# Substitutions in a minibinder designed against a bacterial DUF433 domain-containing protein

Target sequence: MTIKWVKSDPLVMNGEPFVYGTRLTVRRLLELRASGYDVQRLMGEMPELRVVGIARAYEFAKENREHYADFFEASGELKGPGLTPAEAALV

Starting binder sequence: PMREFKRLLASGLSSREVKRRARAILEEVRRSERMIKALRLIFAAHVLSTPGPSEEEKDLQEDLEDMILEALRRAREANQ

The site on the DUF433 protein combined a largely nonpolar surface (V39, M43, V51, V52, A55, L83 and L90) with the exposed side chains of W5, R50 and R56. The 80-residue binder approached it mainly through helices 3 and 4. Helix 3 laid F43, A44, V47 and L48 against the nonpolar surface, while helix 4 supplied mostly polar contacts through K58, Q61, E62, E65 and D66.

No binding measurements entered this work, and every structure and effect described is a prediction. Each variant was compared with the working design, the best sequence up to that point.

## Variant 1: K6L and A44M

The predicted consequence of K6L with A44M was much weaker binding. Binder K6, in helix 1, had only grazed target A89 and L90, whereas A44, in helix 3, had rested against target V51. The variant could not be placed reliably on the target, so its new contacts were unknown. Methionine may have been too long for a space occupied by a single methyl group, although its effect could not be separated from that of K6L. The starting sequence remained the working design.

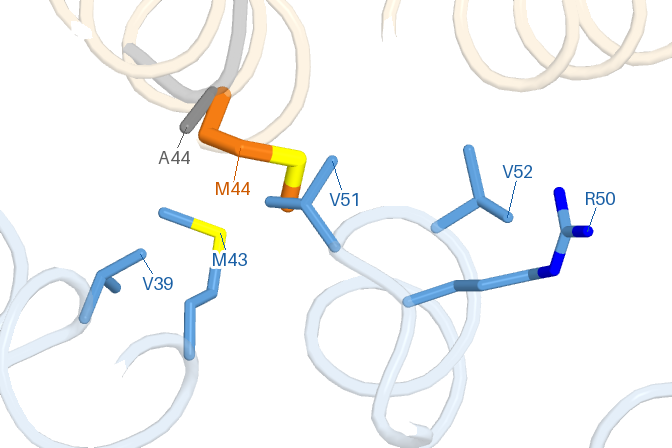
A44M is shown near target V39, M43, R50, V51 and V52, with the variant overlaid on the earlier pose, the old side chain in gray, the new one in orange and target residues in blue. Only one of the repeated predictions is pictured each time, with dashes for its possible hydrogen bonds; the discussion ignores those that don't recur across predictions.

## Variant 2: P53E and E65D

P53E and E65D rendered the binder far less potent in the prediction. Binder P53 had occupied a loop at the margin of target R56 and E59. Binder E65, in helix 4, had lain against target R50 and V51 and hydrogen-bonded to the backbone of V51 and V52. No dependable complex emerged. Aspartate keeps the charge of glutamate but is one methylene shorter, and may have fallen short of that backbone. Removing the proline could also have loosened the loop. Neither substitution was kept.

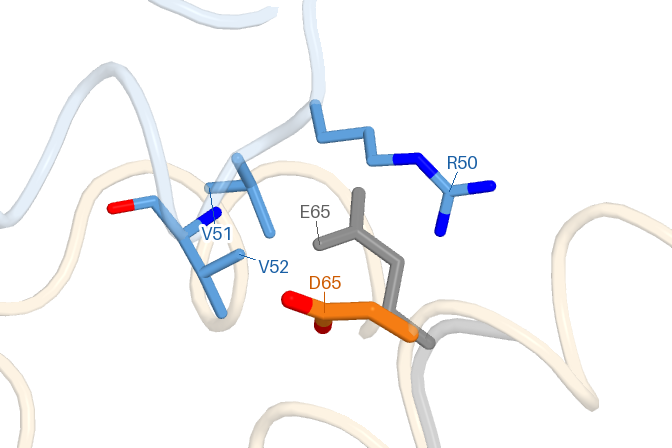
E65D is shown beside target R50, V51 and V52, with the variant superposed on the earlier pose.

## Variant 3: K6D and D66S

With K6D and D66S, the binder was expected to bind less avidly. The first substitution reversed a charge near target A89 and L90. The second removed the carboxylate with which binder D66, in helix 4, had formed a salt bridge to target R50. The binding mode became uncertain, and the decline could not be assigned to either change. The working design stayed as it was.

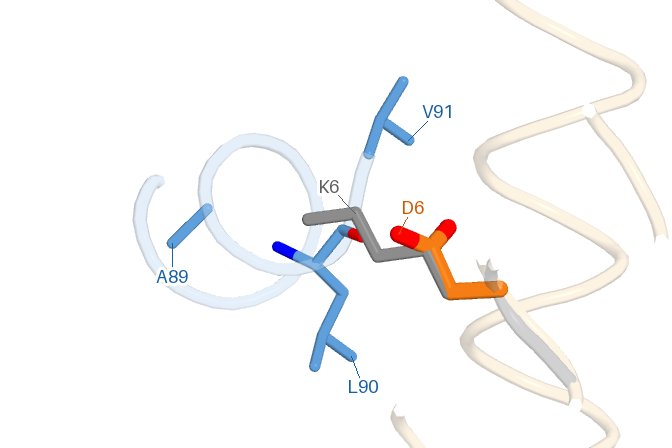
K6D is shown near target A89, L90 and V91, overlaid on the earlier pose.

## Variant 4: L48F and E65Q

For L48F with E65Q, modelled binding worsened greatly. Binder L48, in helix 3, had nestled among target V39, V51, A55 and L83, and a rigid phenyl ring may have fitted that hollow poorly. Glutamine preserved the length of binder E65 but replaced its carboxylate with a neutral amide, generally a weaker partner for backbone NH groups. Both explanations were inferences, since the variant had no well-defined pose. It was set aside.

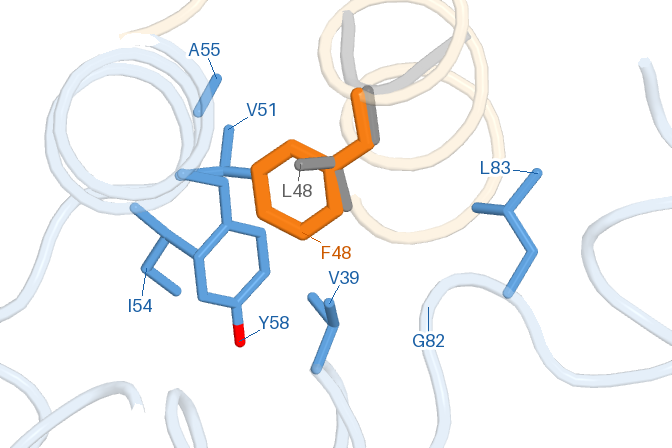
L48F is shown among target V39, V51, I54, A55, Y58, G82 and L83, superposed on the earlier pose.

## Variant 5: L48Y and D66Q

L48Y and D66Q sharply reduced the binder's predicted potency. Tyrosine brought both a ring and a hydroxyl to the nonpolar hollow that binder L48 had filled, and glutamine removed the charge facing target R50. The new arrangement could not be modelled with confidence. Both aromatic replacements of L48 had now accompanied large losses, consistent with a shape restriction there, though neither was tested alone. The pair was discarded.

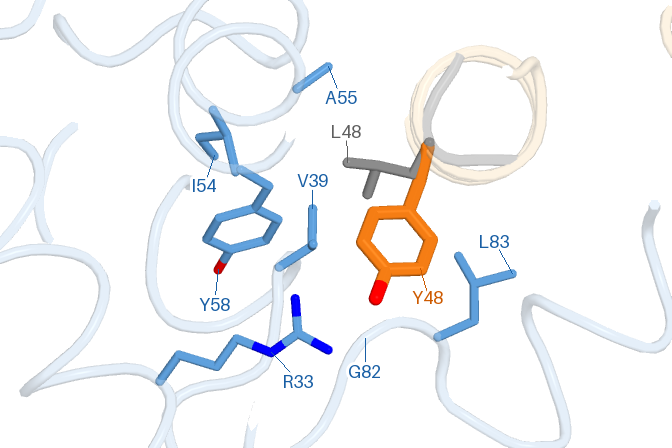
L48Y is shown with target R33, V39, I54, A55, Y58, G82 and L83, overlaid on the earlier pose.

## Variant 6: A44G and E55R

With A44G and E55R, the binder was predicted to bind much less avidly. Glycine removed the methyl group that binder A44 had presented to target V51, and it also tends to destabilize helices. Binder E55, in helix 4, had made only marginal contact with target T2 before its charge was reversed. No reliable pose was obtained. Taken with variant 1, the result suggested that position 44 might require a close fit in size. The working design was unchanged.

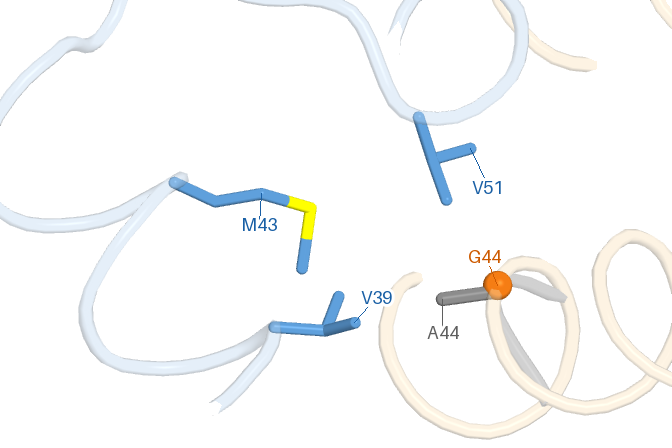
A44G is shown facing target V39, M43 and V51, superposed on the earlier pose.

## Variant 7: E65P and L69F

The computed effect of E65P with L69F was a large loss of binding. Binder E65 and L69, one turn apart in helix 4, had both leaned on target R50. Proline could not reproduce the glutamate's hydrogen bonds to the target backbone and was likely to distort the helix. Phenylalanine added bulk at position 69, but the complex was too uncertain to show how it was accommodated. Neither change was carried forward.

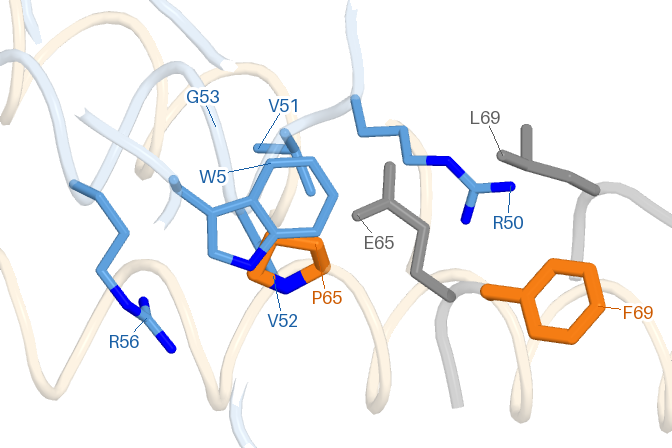
E65P and L69F are shown with target W5, R50, V51, V52, G53 and R56, overlaid on the earlier pose.

## Variant 8: K6E and E65P

K6E and E65P left the binder far less potent in the model. The binder's peripheral lysine near target A89 and L90 became acidic, and position 65 again lost the side chain that had engaged target V51 and V52. The binding geometry was unresolved. A large decline with E65P beside two different partners made the proline the likelier cause. The variant was not retained.

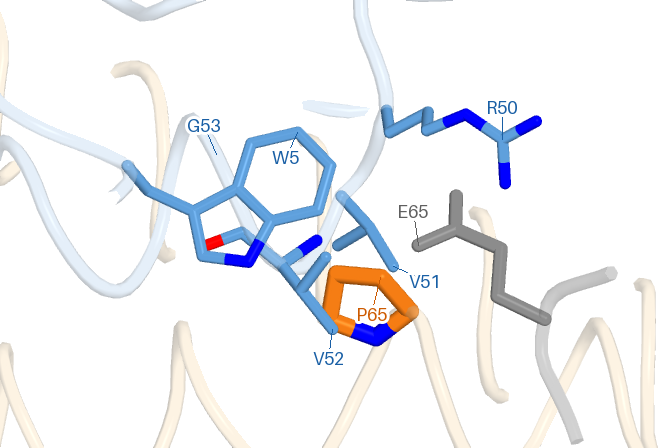
E65P is shown near target W5, R50, V51, V52 and G53, superposed on the earlier pose.

## Variant 9: L48M and E65T

With L48M and E65T, predicted avidity for the target fell steeply. Methionine kept binder position 48 nonpolar but lacked the branched shape that leucine had offered to target V39, V51, A55 and L83. Threonine was probably too short to reach the backbone contacted by binder E65. No trustworthy pose was found, and the working design stood. Every replacement of E65 had accompanied a large loss, suggesting that both its reach and its charge mattered.

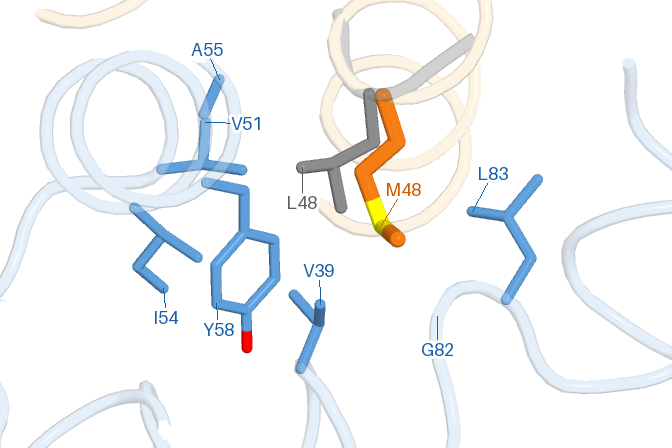
L48M is shown among target V39, V51, I54, A55, Y58, G82 and L83, overlaid on the earlier pose.

## Variant 10: K6Y and D66M

The predicted consequence of K6Y with D66M was much stronger binding. Binder Y6 made no persistent target contact, where lysine had grazed A89 and L90. Binder M66 only brushed target R50, so the salt bridge was gone. Elsewhere, binder V47 shifted from target V52 to V51, and binder L48 lost its contact with V51.

These contacts did not explain the gain. Methionine favors helices more than aspartate does and may have steadied helix 4, but neither substitution was isolated. The salt bridge was evidently dispensable here, so its loss was an insufficient account of variants 3 and 5. This variant became the working design.

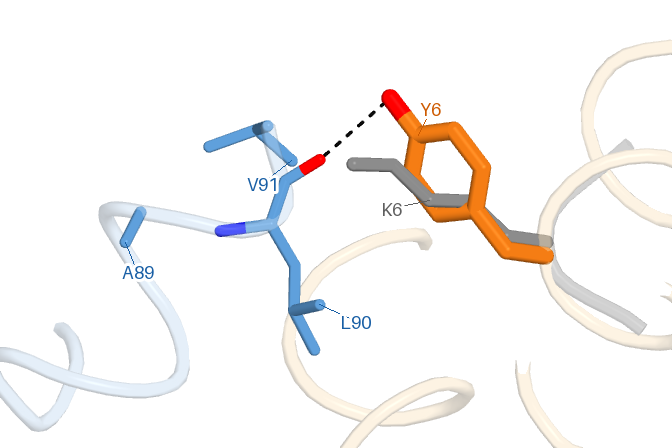
K6Y is shown with target A89, L90 and V91.

## Variant 11: Y6K and K58W

Y6K and K58W rendered the binder more potent in the prediction. The restored binder K6 rested on target L90. In helix 4, binder K58 had lain against target R56, placing two positive charges together. W58 instead spread across target V52, A55, R56 and E59, plausibly relieving that repulsion while covering more surface.

Binder E55 also gained a salt bridge to target R56, binder L41 reached target L90, and binder A44 met target M43. The hydrogen bond from binder Q61 to target R56 was lost. Credit could not be divided between the substitutions, but Y6 was clearly not needed for a favorable prediction. The working design now carried K58W and D66M, with the original lysine at position 6.

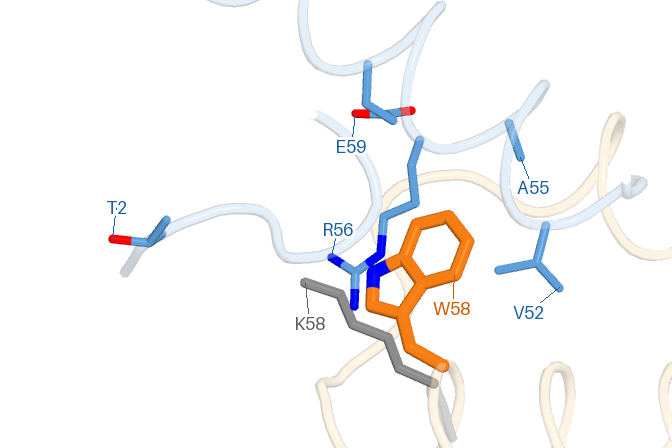
K58W is shown with target T2, V52, A55, R56 and E59.

## Variant 12: A44S and A45D

With A44S and A45D, the binder was expected to bind far less avidly. In the working design, binder A44 was enclosed by target V39, M43 and V51, while A45 lightly touched target L83, E87, L90 and V91. The variant had no dependable pose. Serine would have put a hydroxyl in nonpolar surroundings, and aspartate a negative charge near target E87, either of which could have been costly. Both alanines were retained.

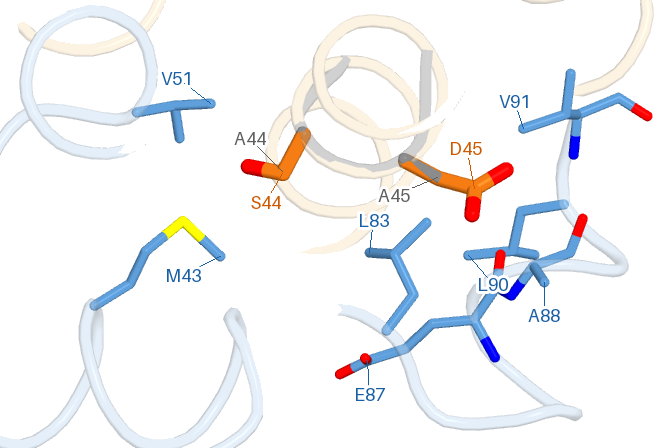
A44S and A45D are shown with target M43, V51, L83, E87, A88, L90 and V91, superposed on the earlier pose.

## Variant 13: V47D and S49T

For V47D with S49T, computed binding deteriorated greatly. Binder V47 had made a hydrophobic contact with target V51, and binder S49 had skirted target L83 and V91. The complex could not be defined reliably. Removing a carboxylate from water to place it against valine seemed the more probable penalty, although the branched threonine might also have strained helix 3. The variant was dropped.

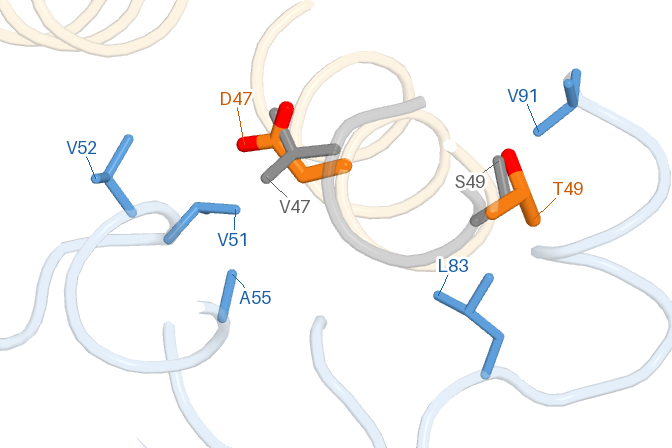
V47D and S49T are shown with target V51, V52, A55, L83 and V91, overlaid on the earlier pose.

## Variant 14: K37A and R40K

K37A and R40K made the binder much less potent in the model. Binder position 37, in helix 3, had no lasting target contact as either lysine or alanine. Binder R40 had lain along target M43 and hydrogen-bonded to the backbone of target L49. K40 lost that bond and scarcely met M43, and a new contact between binder K6 and target V91 did not compensate.

Because lysine preserved the charge, the reach and hydrogen-bonding geometry of the guanidinium group appeared to matter, though K37A might have contributed indirectly. The working design was kept.

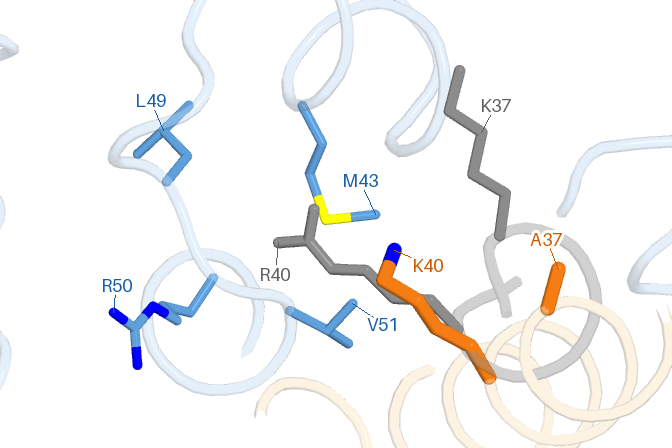
R40K and K37A are shown with target M43, L49, R50 and V51.

## Variant 15: R40E and E62N

With R40E and E62N, the binder was predicted to hold the target much less avidly. Glutamate at binder position 40 could not donate the hydrogen bond that arginine had made to the target L49 backbone. Binder E62, in helix 4, had both touched and hydrogen-bonded to target W5, and the shorter, neutral asparagine may have done this poorly. The pose was too uncertain to check either inference, and neither substitution was adopted.

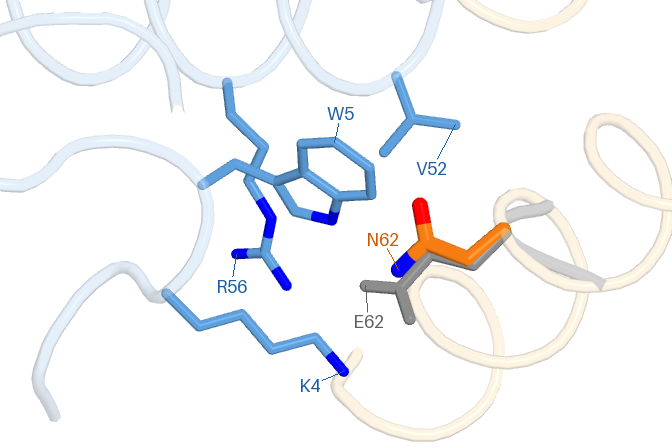
E62N is shown with target K4, W5, V52 and R56, superposed on the earlier pose.

## Variant 16: R40K and E62A

The predicted consequence of R40K with E62A was weaker binding. Binder K40 again lost the bond to target L49 and only grazed M43. Binder A62 still touched target W5 but could not hydrogen-bond to it. Binder A45, L48 and S49 gained contacts with target E87, V51 and V91, respectively, while binder K6, L41 and A44 lost those with target L90, Q40 and V39.

The decline was smaller than in variant 14, which shared R40K, but the contacts did not clearly explain the difference. The variant was not kept.

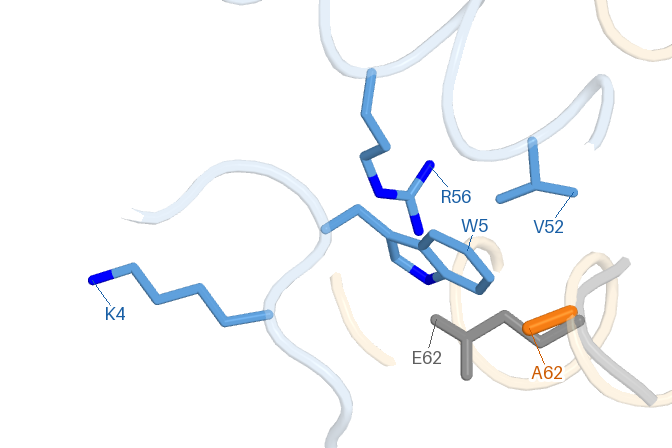
E62A is shown with target K4, W5, V52 and R56.

## The final design

Variant 11 was the best design overall. It differed from the start only by K58W and D66M, had a confidently modelled interface, and was predicted to bind far better.

Final binder sequence: PMREFKRLLASGLSSREVKRRARAILEEVRRSERMIKALRLIFAAHVLSTPGPSEEEWDLQEDLEMMILEALRRAREANQ

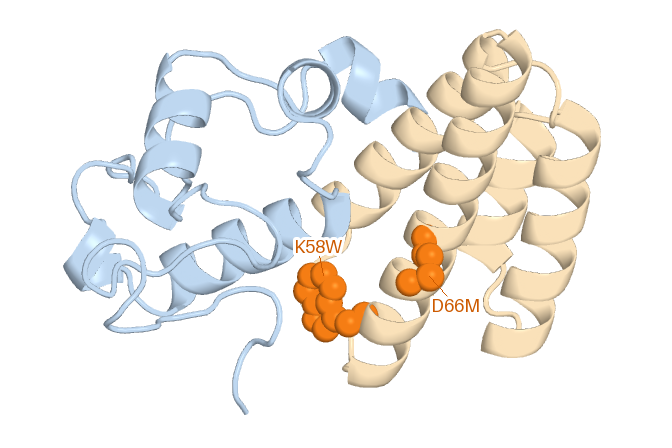
The whole final complex is shown with the target in pale blue, the binder in pale orange and the side chains that differ from the start as orange spheres.

## What the predictions favored at this site

Because substitutions were made in pairs, preferences at individual positions remained inferences. In binder helix 3, the predictions favored a closely fitted nonpolar face. A44 sat against target V39, M43 and V51, V47 against target V51, and L48 among target V39, A55, Y58 and L83. Binder L41, I42 and F43 extended this face without being varied.

Around it, the predictions favored long polar side chains able to make specific hydrogen bonds: binder R40 to the target L49 backbone, E65 to the target V51 and V52 backbone and, less certainly, E62 to target W5. The best design also had tryptophan at binder position 58, across target V52, A55, R56 and E59, with binder E55 paired to R56. Methionine at binder position 66 accompanied improvement despite giving up the salt bridge to target R50.

The predictions argued against resizing binder A44, replacing L48 with an aromatic residue or methionine, and adding polar or acidic groups at positions 44, 45 or 47. They also disfavored replacing binder R40 or E65, even with a residue of the same charge.